# Fitting a minibinder to the loops and strands of pullulanase

On pullulanase from Bacillales, a loop rich in hydrophobic side chains lies beside strands that mix charged, polar and nonpolar residues. A helical minibinder of 64 residues covers this surface.

Target sequence: MNITGHKVNKLEDPFGILSGERYEFFLDIEVPKDDELYTENGLKLKVLYIIEEGNSRISHYHIIENTTEKILDFELEEDEVKMVEAYCKEHVNEAD

Starting binder: NPGPLSPEEPREIRRLVREIQEVLRELQNHPDWSIMMDVLETLKRTQDIEMFQALLNYARRAAQ

This is the structural model for those sequences.
């Protein structure tokens, strides 16, 4: 899996109960053609990324097929999740 | 702060969680879906029944 681009936005909590800061990432991703997840349309990840007291984590994510915008019922492998987490950490300062 | 719940509160919380999850399944494309999901997970830890109802009301309004 390769990450080829991104967008990031800071989210606000209308309930005022969430601790930490939340960021929504849209990651453009590529997977090998032999991957079960592969599609000619391409994929993106919608990721909720949290920073709390100097710690960060992925809260949840969706895998989305481009063009159709369908949420796919697949899970990332553990090493792919760690790659996504590291990417979000590196780029979170770009949020508007 | 896990205060003691009354005997009926665990059942009420389970009902609210189920109802919120049912509404949120229909809202996966809604701009606030990610925040609502995270609020739900936070409320499962804090067990604040009043806030569960507030989230359900918010999600139902978003569905309309």

The binder's second helix lays I35, V39, T42 and L43 against the target loop, while its W33, S34 and D38 reach the strands. From the third helix, M51, L55 and Y58 gather around target F15.

All structures and binding outcomes here are computed, not measured. Each variant is compared with the baseline, the best design up to that point.

## The binder's connecting loop and neighboring helices

What does N29H+M37T+F52M do to the starting design?

Result: The modelled interface improves, and all three edits enter the baseline. In the binder's loop, N29 only grazes target E69 and I71, whereas H29 hydrogen-bonds to the E69 backbone and rests against I71. Binder positions 37 and 52 make no lasting contact before or after. Histidine is thus a plausible contributor, though its effect is not isolated.

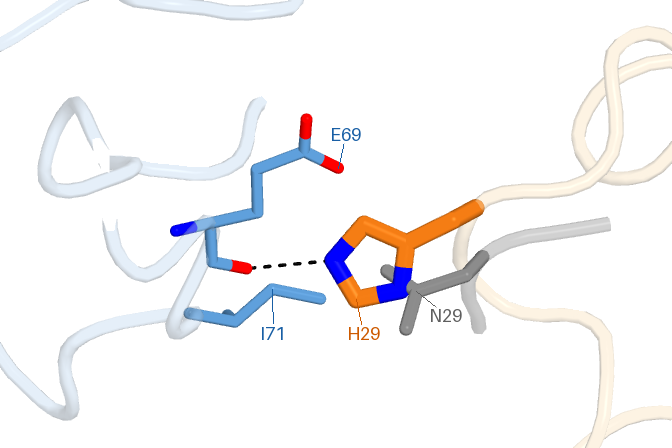
N29H beside target E69 and I71, with the old side chain gray, the new one orange and target residues blue. Dashes in these pictures mark polar contacts in a single prediction; the text counts only contacts that most of the models share.

How does P31G+V39Q+L55F fare?

Result: It scores far below the baseline. The binder can no longer be placed reliably, so its new contacts are unknown. Beforehand, P31 skims target E24, V39 nestles among target F15, I17 and L18, and L55 meets F15. A polar glutamine may suit that oily patch poorly, but either accompanying edit could also matter.

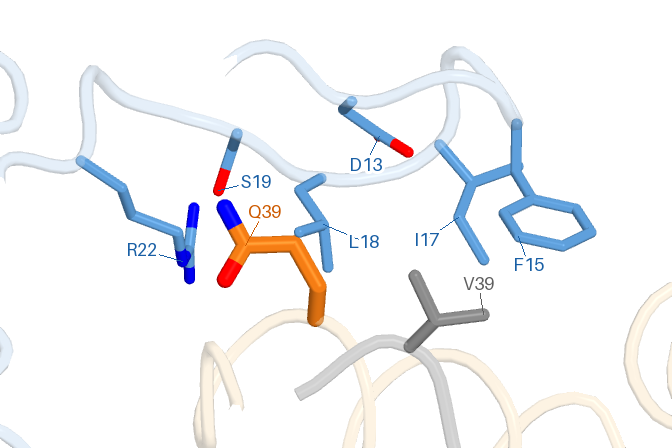
V39Q laid onto the earlier pose, with target D13, F15, I17, L18, S19 and R22.

What about Q28Y+W33N+S34D?

Result: This variant is a poorer predicted binder, and its position on the target is uncertain. In the baseline, Q28 touches target I71, W33 lies against target H60 and H62, and S34 meets target L48. Losing the large ring or putting a charge beside leucine could each be costly.

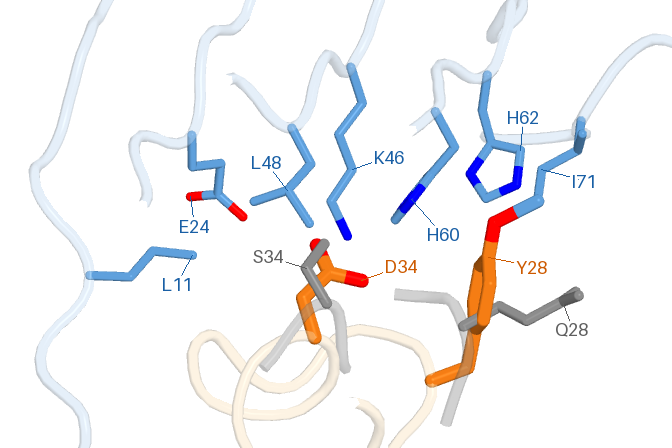
S34D and Q28Y near target E24, K46, L48, H60, H62 and I71.

## The second helix and the target strands

What follows from D38E+M51Q+L55F?

Result: The calculation strongly disfavors it and finds no dependable placement. Baseline D38 forms a salt bridge with target R22 and touches target L18, while M51 and L55 contact target F15. Glutamate keeps the charge but lengthens its reach, and the other edits alter polarity and shape around F15. Their effects cannot be separated.

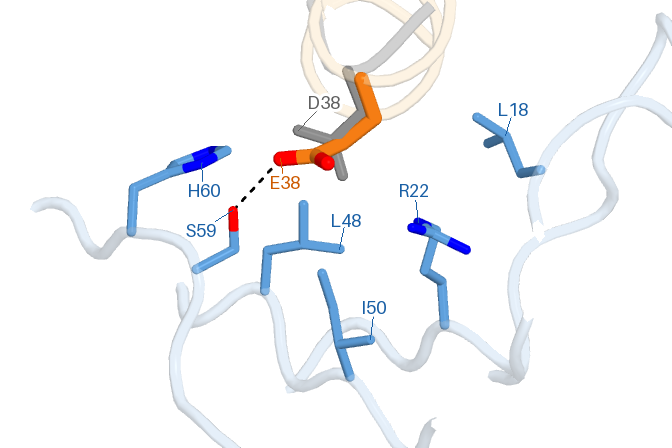
D38E among target L18, R22, L48, I50, S59 and H60.

And D38S on its own?

Result: The modelled interface deteriorates, leaving no trustworthy arrangement to inspect. Serine is neutral and shorter than aspartate, so it cannot form the salt bridge to target R22. That suggests the charged pair helps position the helix.

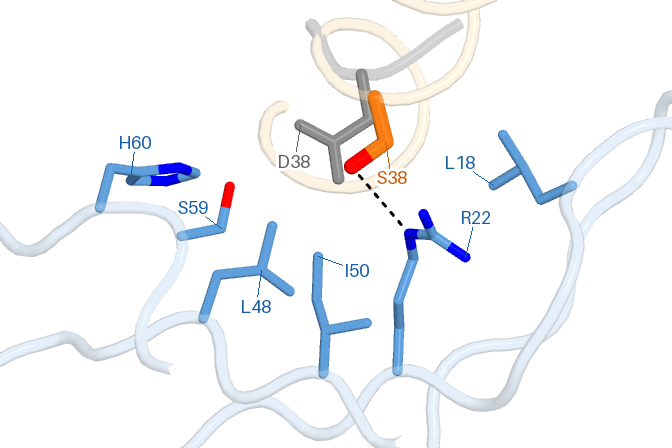
D38S with target R22 and nearby L18, L48, I50, S59 and H60.

Where does P10E+W33F+M51I land?

Result: It scores above the baseline and replaces it. The smaller F33 keeps tryptophan's contact with target H62 but gives up H60. I51 reaches target I17 as well as F15, while position 10 stays out of contact. Elsewhere, binder H29 settles against target E69, and binder S34 and D38 gain hydrogen bonds to target E24 and S59, respectively. The benefit may come from how the whole binder sits.

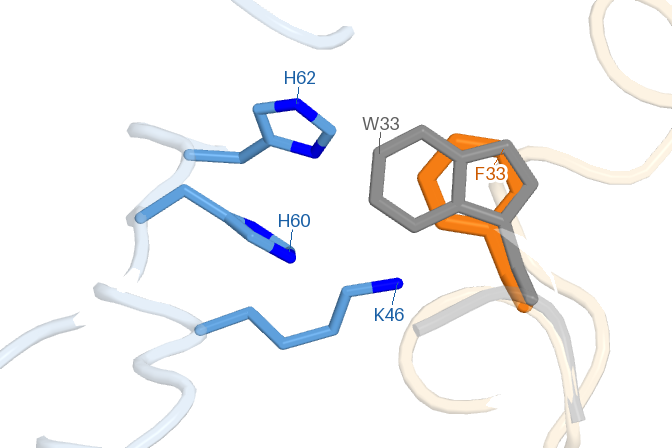
W33F beside target K46, H60 and H62.

How does the interface respond to T37L+V39F+I51Y?

Result: Predicted binding is much poorer, with no convincing fit. Baseline T37 only brushes target H60, but V39 and I51 already sit against target F15 and I17. Two added aromatic rings may overcrowd that patch.

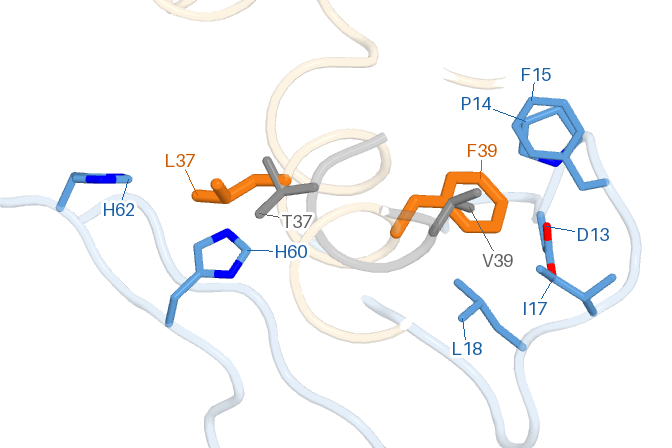
V39F and T37L with target F15, I17, L18, H60 and H62.

What does T37I do alone?

Result: The calculation favors it, and I37 is carried forward. Isoleucine keeps threonine's branching but is larger and nonpolar, and it turns a glancing touch on target H60 into steady packing. H60 also gains a backbone hydrogen bond with binder S34 and a hydrogen bond with binder D38, suggesting that the helix is better seated.

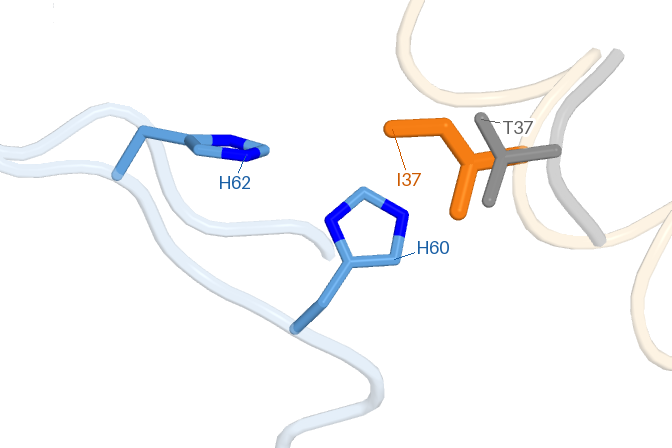
T37I next to target H60 and H62.

## The third helix and the region around target H60

How does Q28F+A54M+L55I compare?

Result: It falls far below the baseline. F28 retains glutamine's backbone hydrogen bond with target K46 and contact with I71, and adds packing against target K46, H62 and I64. M54 loses alanine's faint touch on target F15, while I55 still meets that ring. These contacts do not explain so large a drop.

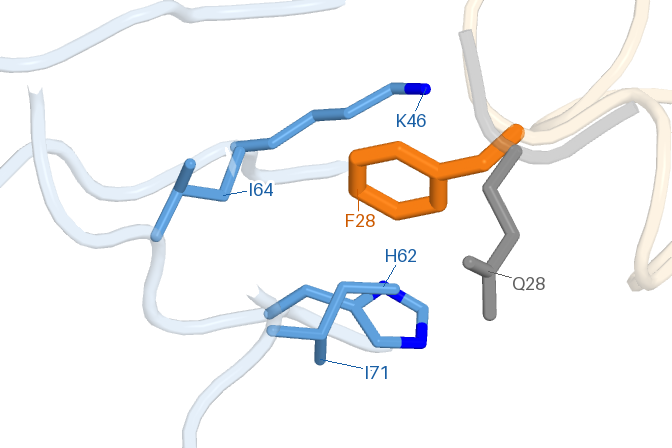
Q28F among target K46, H62, I64 and I71.

What happens with S34T+I37F+L55A?

Result: The modelled interface deteriorates sharply, and the binder's placement becomes unreliable. Baseline S34 hydrogen-bonds to target E24 and lies against L48, so even an extra methyl group might crowd it. Enlarging I37 beside target H60 and trimming L55 beside target F15 are other possible causes.

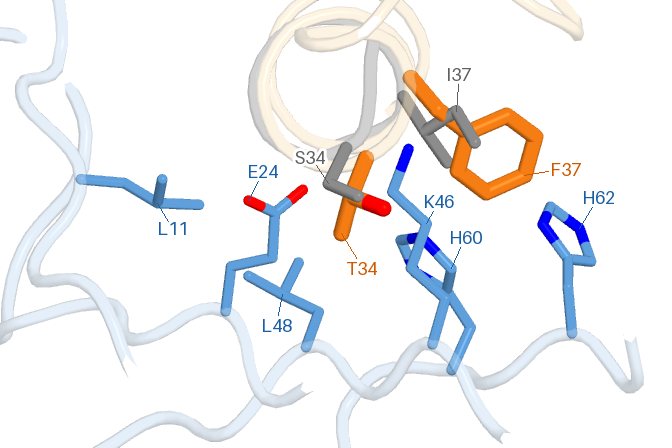
S34T and I37F facing target E24, K46, L48, H60 and H62.

What of S34H+I37N+A54V?

Result: This is a much poorer predicted binder, without a clear docking position. Histidine may not fit where serine meets target E24 and L48, and asparagine puts a polar group where isoleucine covers target H60. Valine also adds bulk near target F15, so no single edit can be blamed.

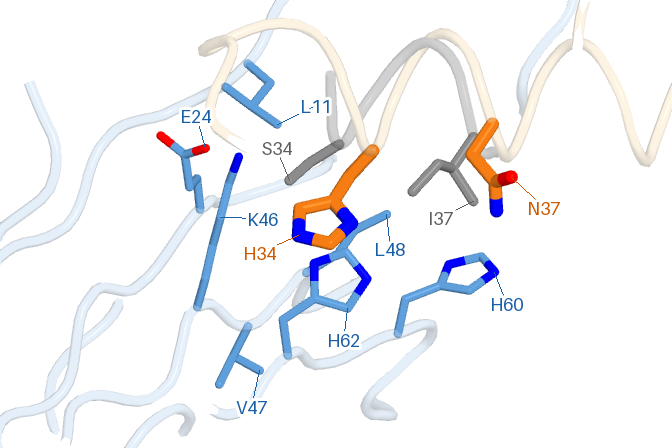
S34H and I37N near target E24, V47, L48, H60 and H62.

## In and around the target's hydrophobic loop

How does P31K+I35L+A54M turn out?

Result: It is heavily disfavored by the calculation. Binder I35 contacts target L11, L18 and R22, whereas L35 keeps L18 and shifts toward target D13 and P14. K31 loses proline's light touch on target E24, and position 54 still only grazes target F15. The backbone hydrogen bond between binder S34 and target H60 disappears too, hinting at a disturbed helix position.

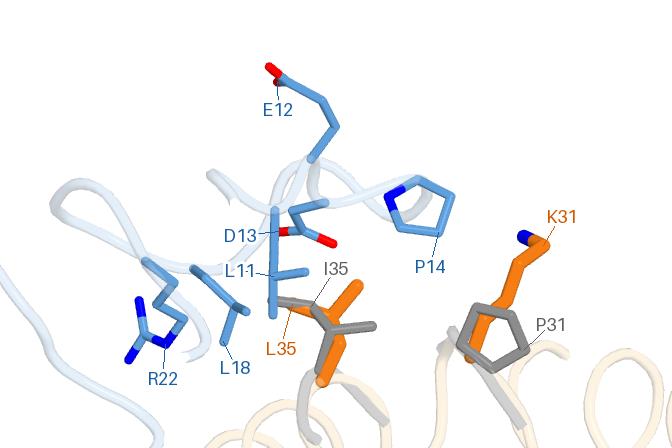
I35L and P31K with target L11, D13, P14, L18 and R22.

What is the effect of R61K?

Result: The variant scores level with the baseline and is not kept. Both side chains are positive, and neither holds a contact with the target, which is consistent with the lack of change.

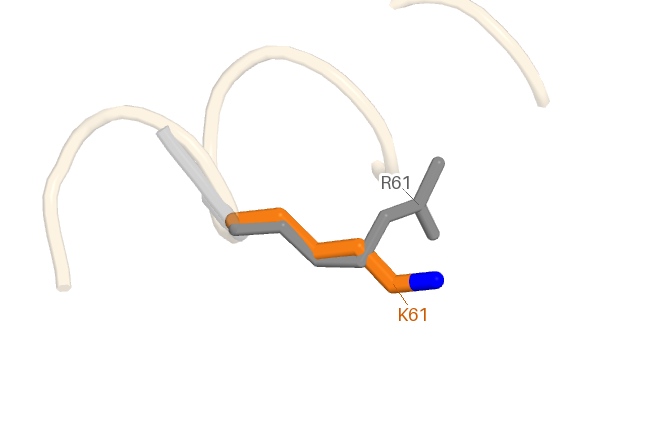
R61K, with no target residue close enough to draw.

What comes of D32E?

Result: The variant is a better predicted binder and becomes the baseline. D32 has no persistent target contact, and the longer glutamate just reaches target P14. So faint a touch does not by itself explain the gain.

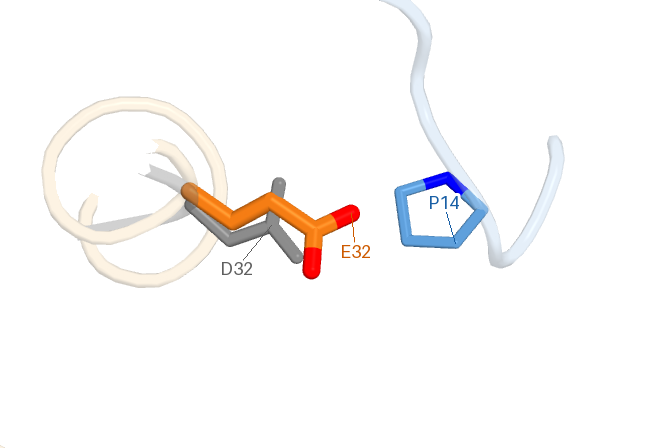
D32E beside target P14.

How is F33R+I35E+V39H judged?

Result: It scores below the baseline, and the binder sits in a different pose. R33 loses phenylalanine's marginal contacts with target K46 and H62. E35 and H39 both lie against target P14 and F15, abandoning their predecessors' contacts with target L11, I17, L18 and R22. Charged or polar groups probably match the original, largely nonpolar seat less well.

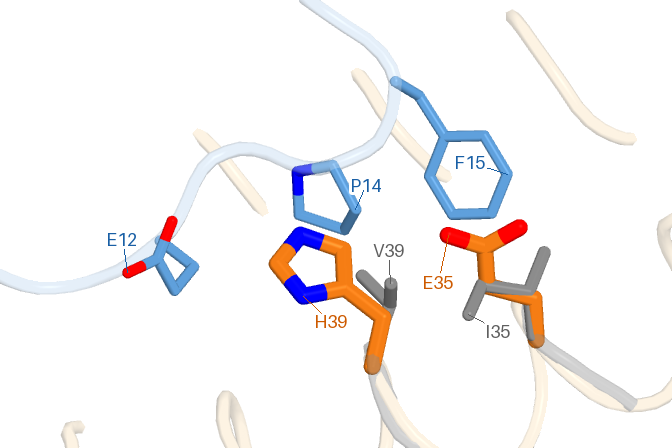
I35E and V39H near target E12, P14 and F15, with the old binder laid onto the new pose.

And I35L by itself?

Result: The modelled interface deteriorates greatly. Of isoleucine's partners, target L11, L18 and R22, leucine retains only L18. Binder H29 gains contact with target I71, but hydrogen bonds from binder Q28 to target K46 and from binder S34 to target E24 are lost. The two side chains have the same size and differ in branching, so shape appears to matter here.

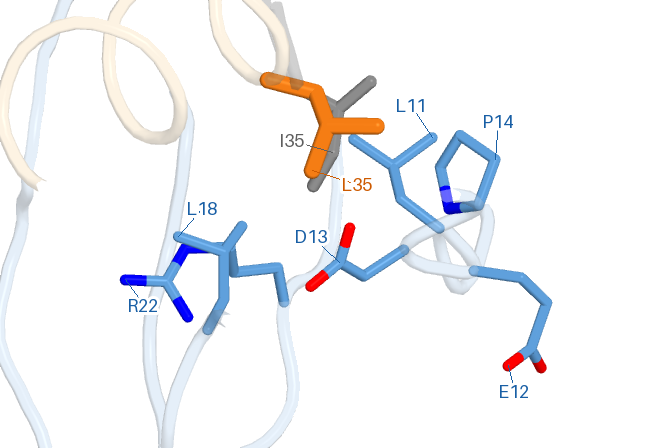
I35L among target L11, E12, D13, P14, L18 and R22.

## The interface as a whole

The best design carries P10E+N29H+D32E+W33F+M37I+M51I+F52M. It scores far above the start, and its interface is predicted with confidence.

Final binder: NPGPLSPEEEREIRRLVREIQEVLRELQHHPEFSIMIDVLETLKRTQDIEIMQALLNYARRAAQ

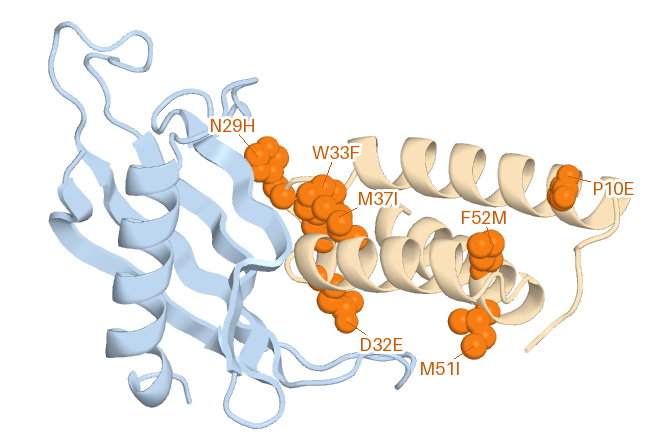
The final complex, with the target pale blue, the binder pale orange and side chains that differ from the start as orange spheres.

Over the target's hydrophobic loop, the predictions favor closely fitted nonpolar side chains. Binder position 35 prefers isoleucine to leucine against target L11, L18 and R22, and a compact valine at 39 meets target F15, I17 and L18. Binder T42 and L43 cover target I17, while L55 and Y58 flank target F15. Every variant altering position 39 or 55 is disfavored, though each carries other edits too.

Over the strands, the predictions favor aspartate at 38, which pairs with target R22 and hydrogen-bonds to S59 and H60. They also favor isoleucine at 37 against target H60, and a small serine at 34 that bonds to target E24. At the rim, binder Q28 and H29 make backbone-mediated hydrogen bonds with target K46 and E69.

The calculations argue most directly against leucine at 35 and serine at 38. Less certainly, since the edits come in groups, they discourage extra bulk or charge at 34, aromatic bulk at 39, and polar replacements at 35 and 39.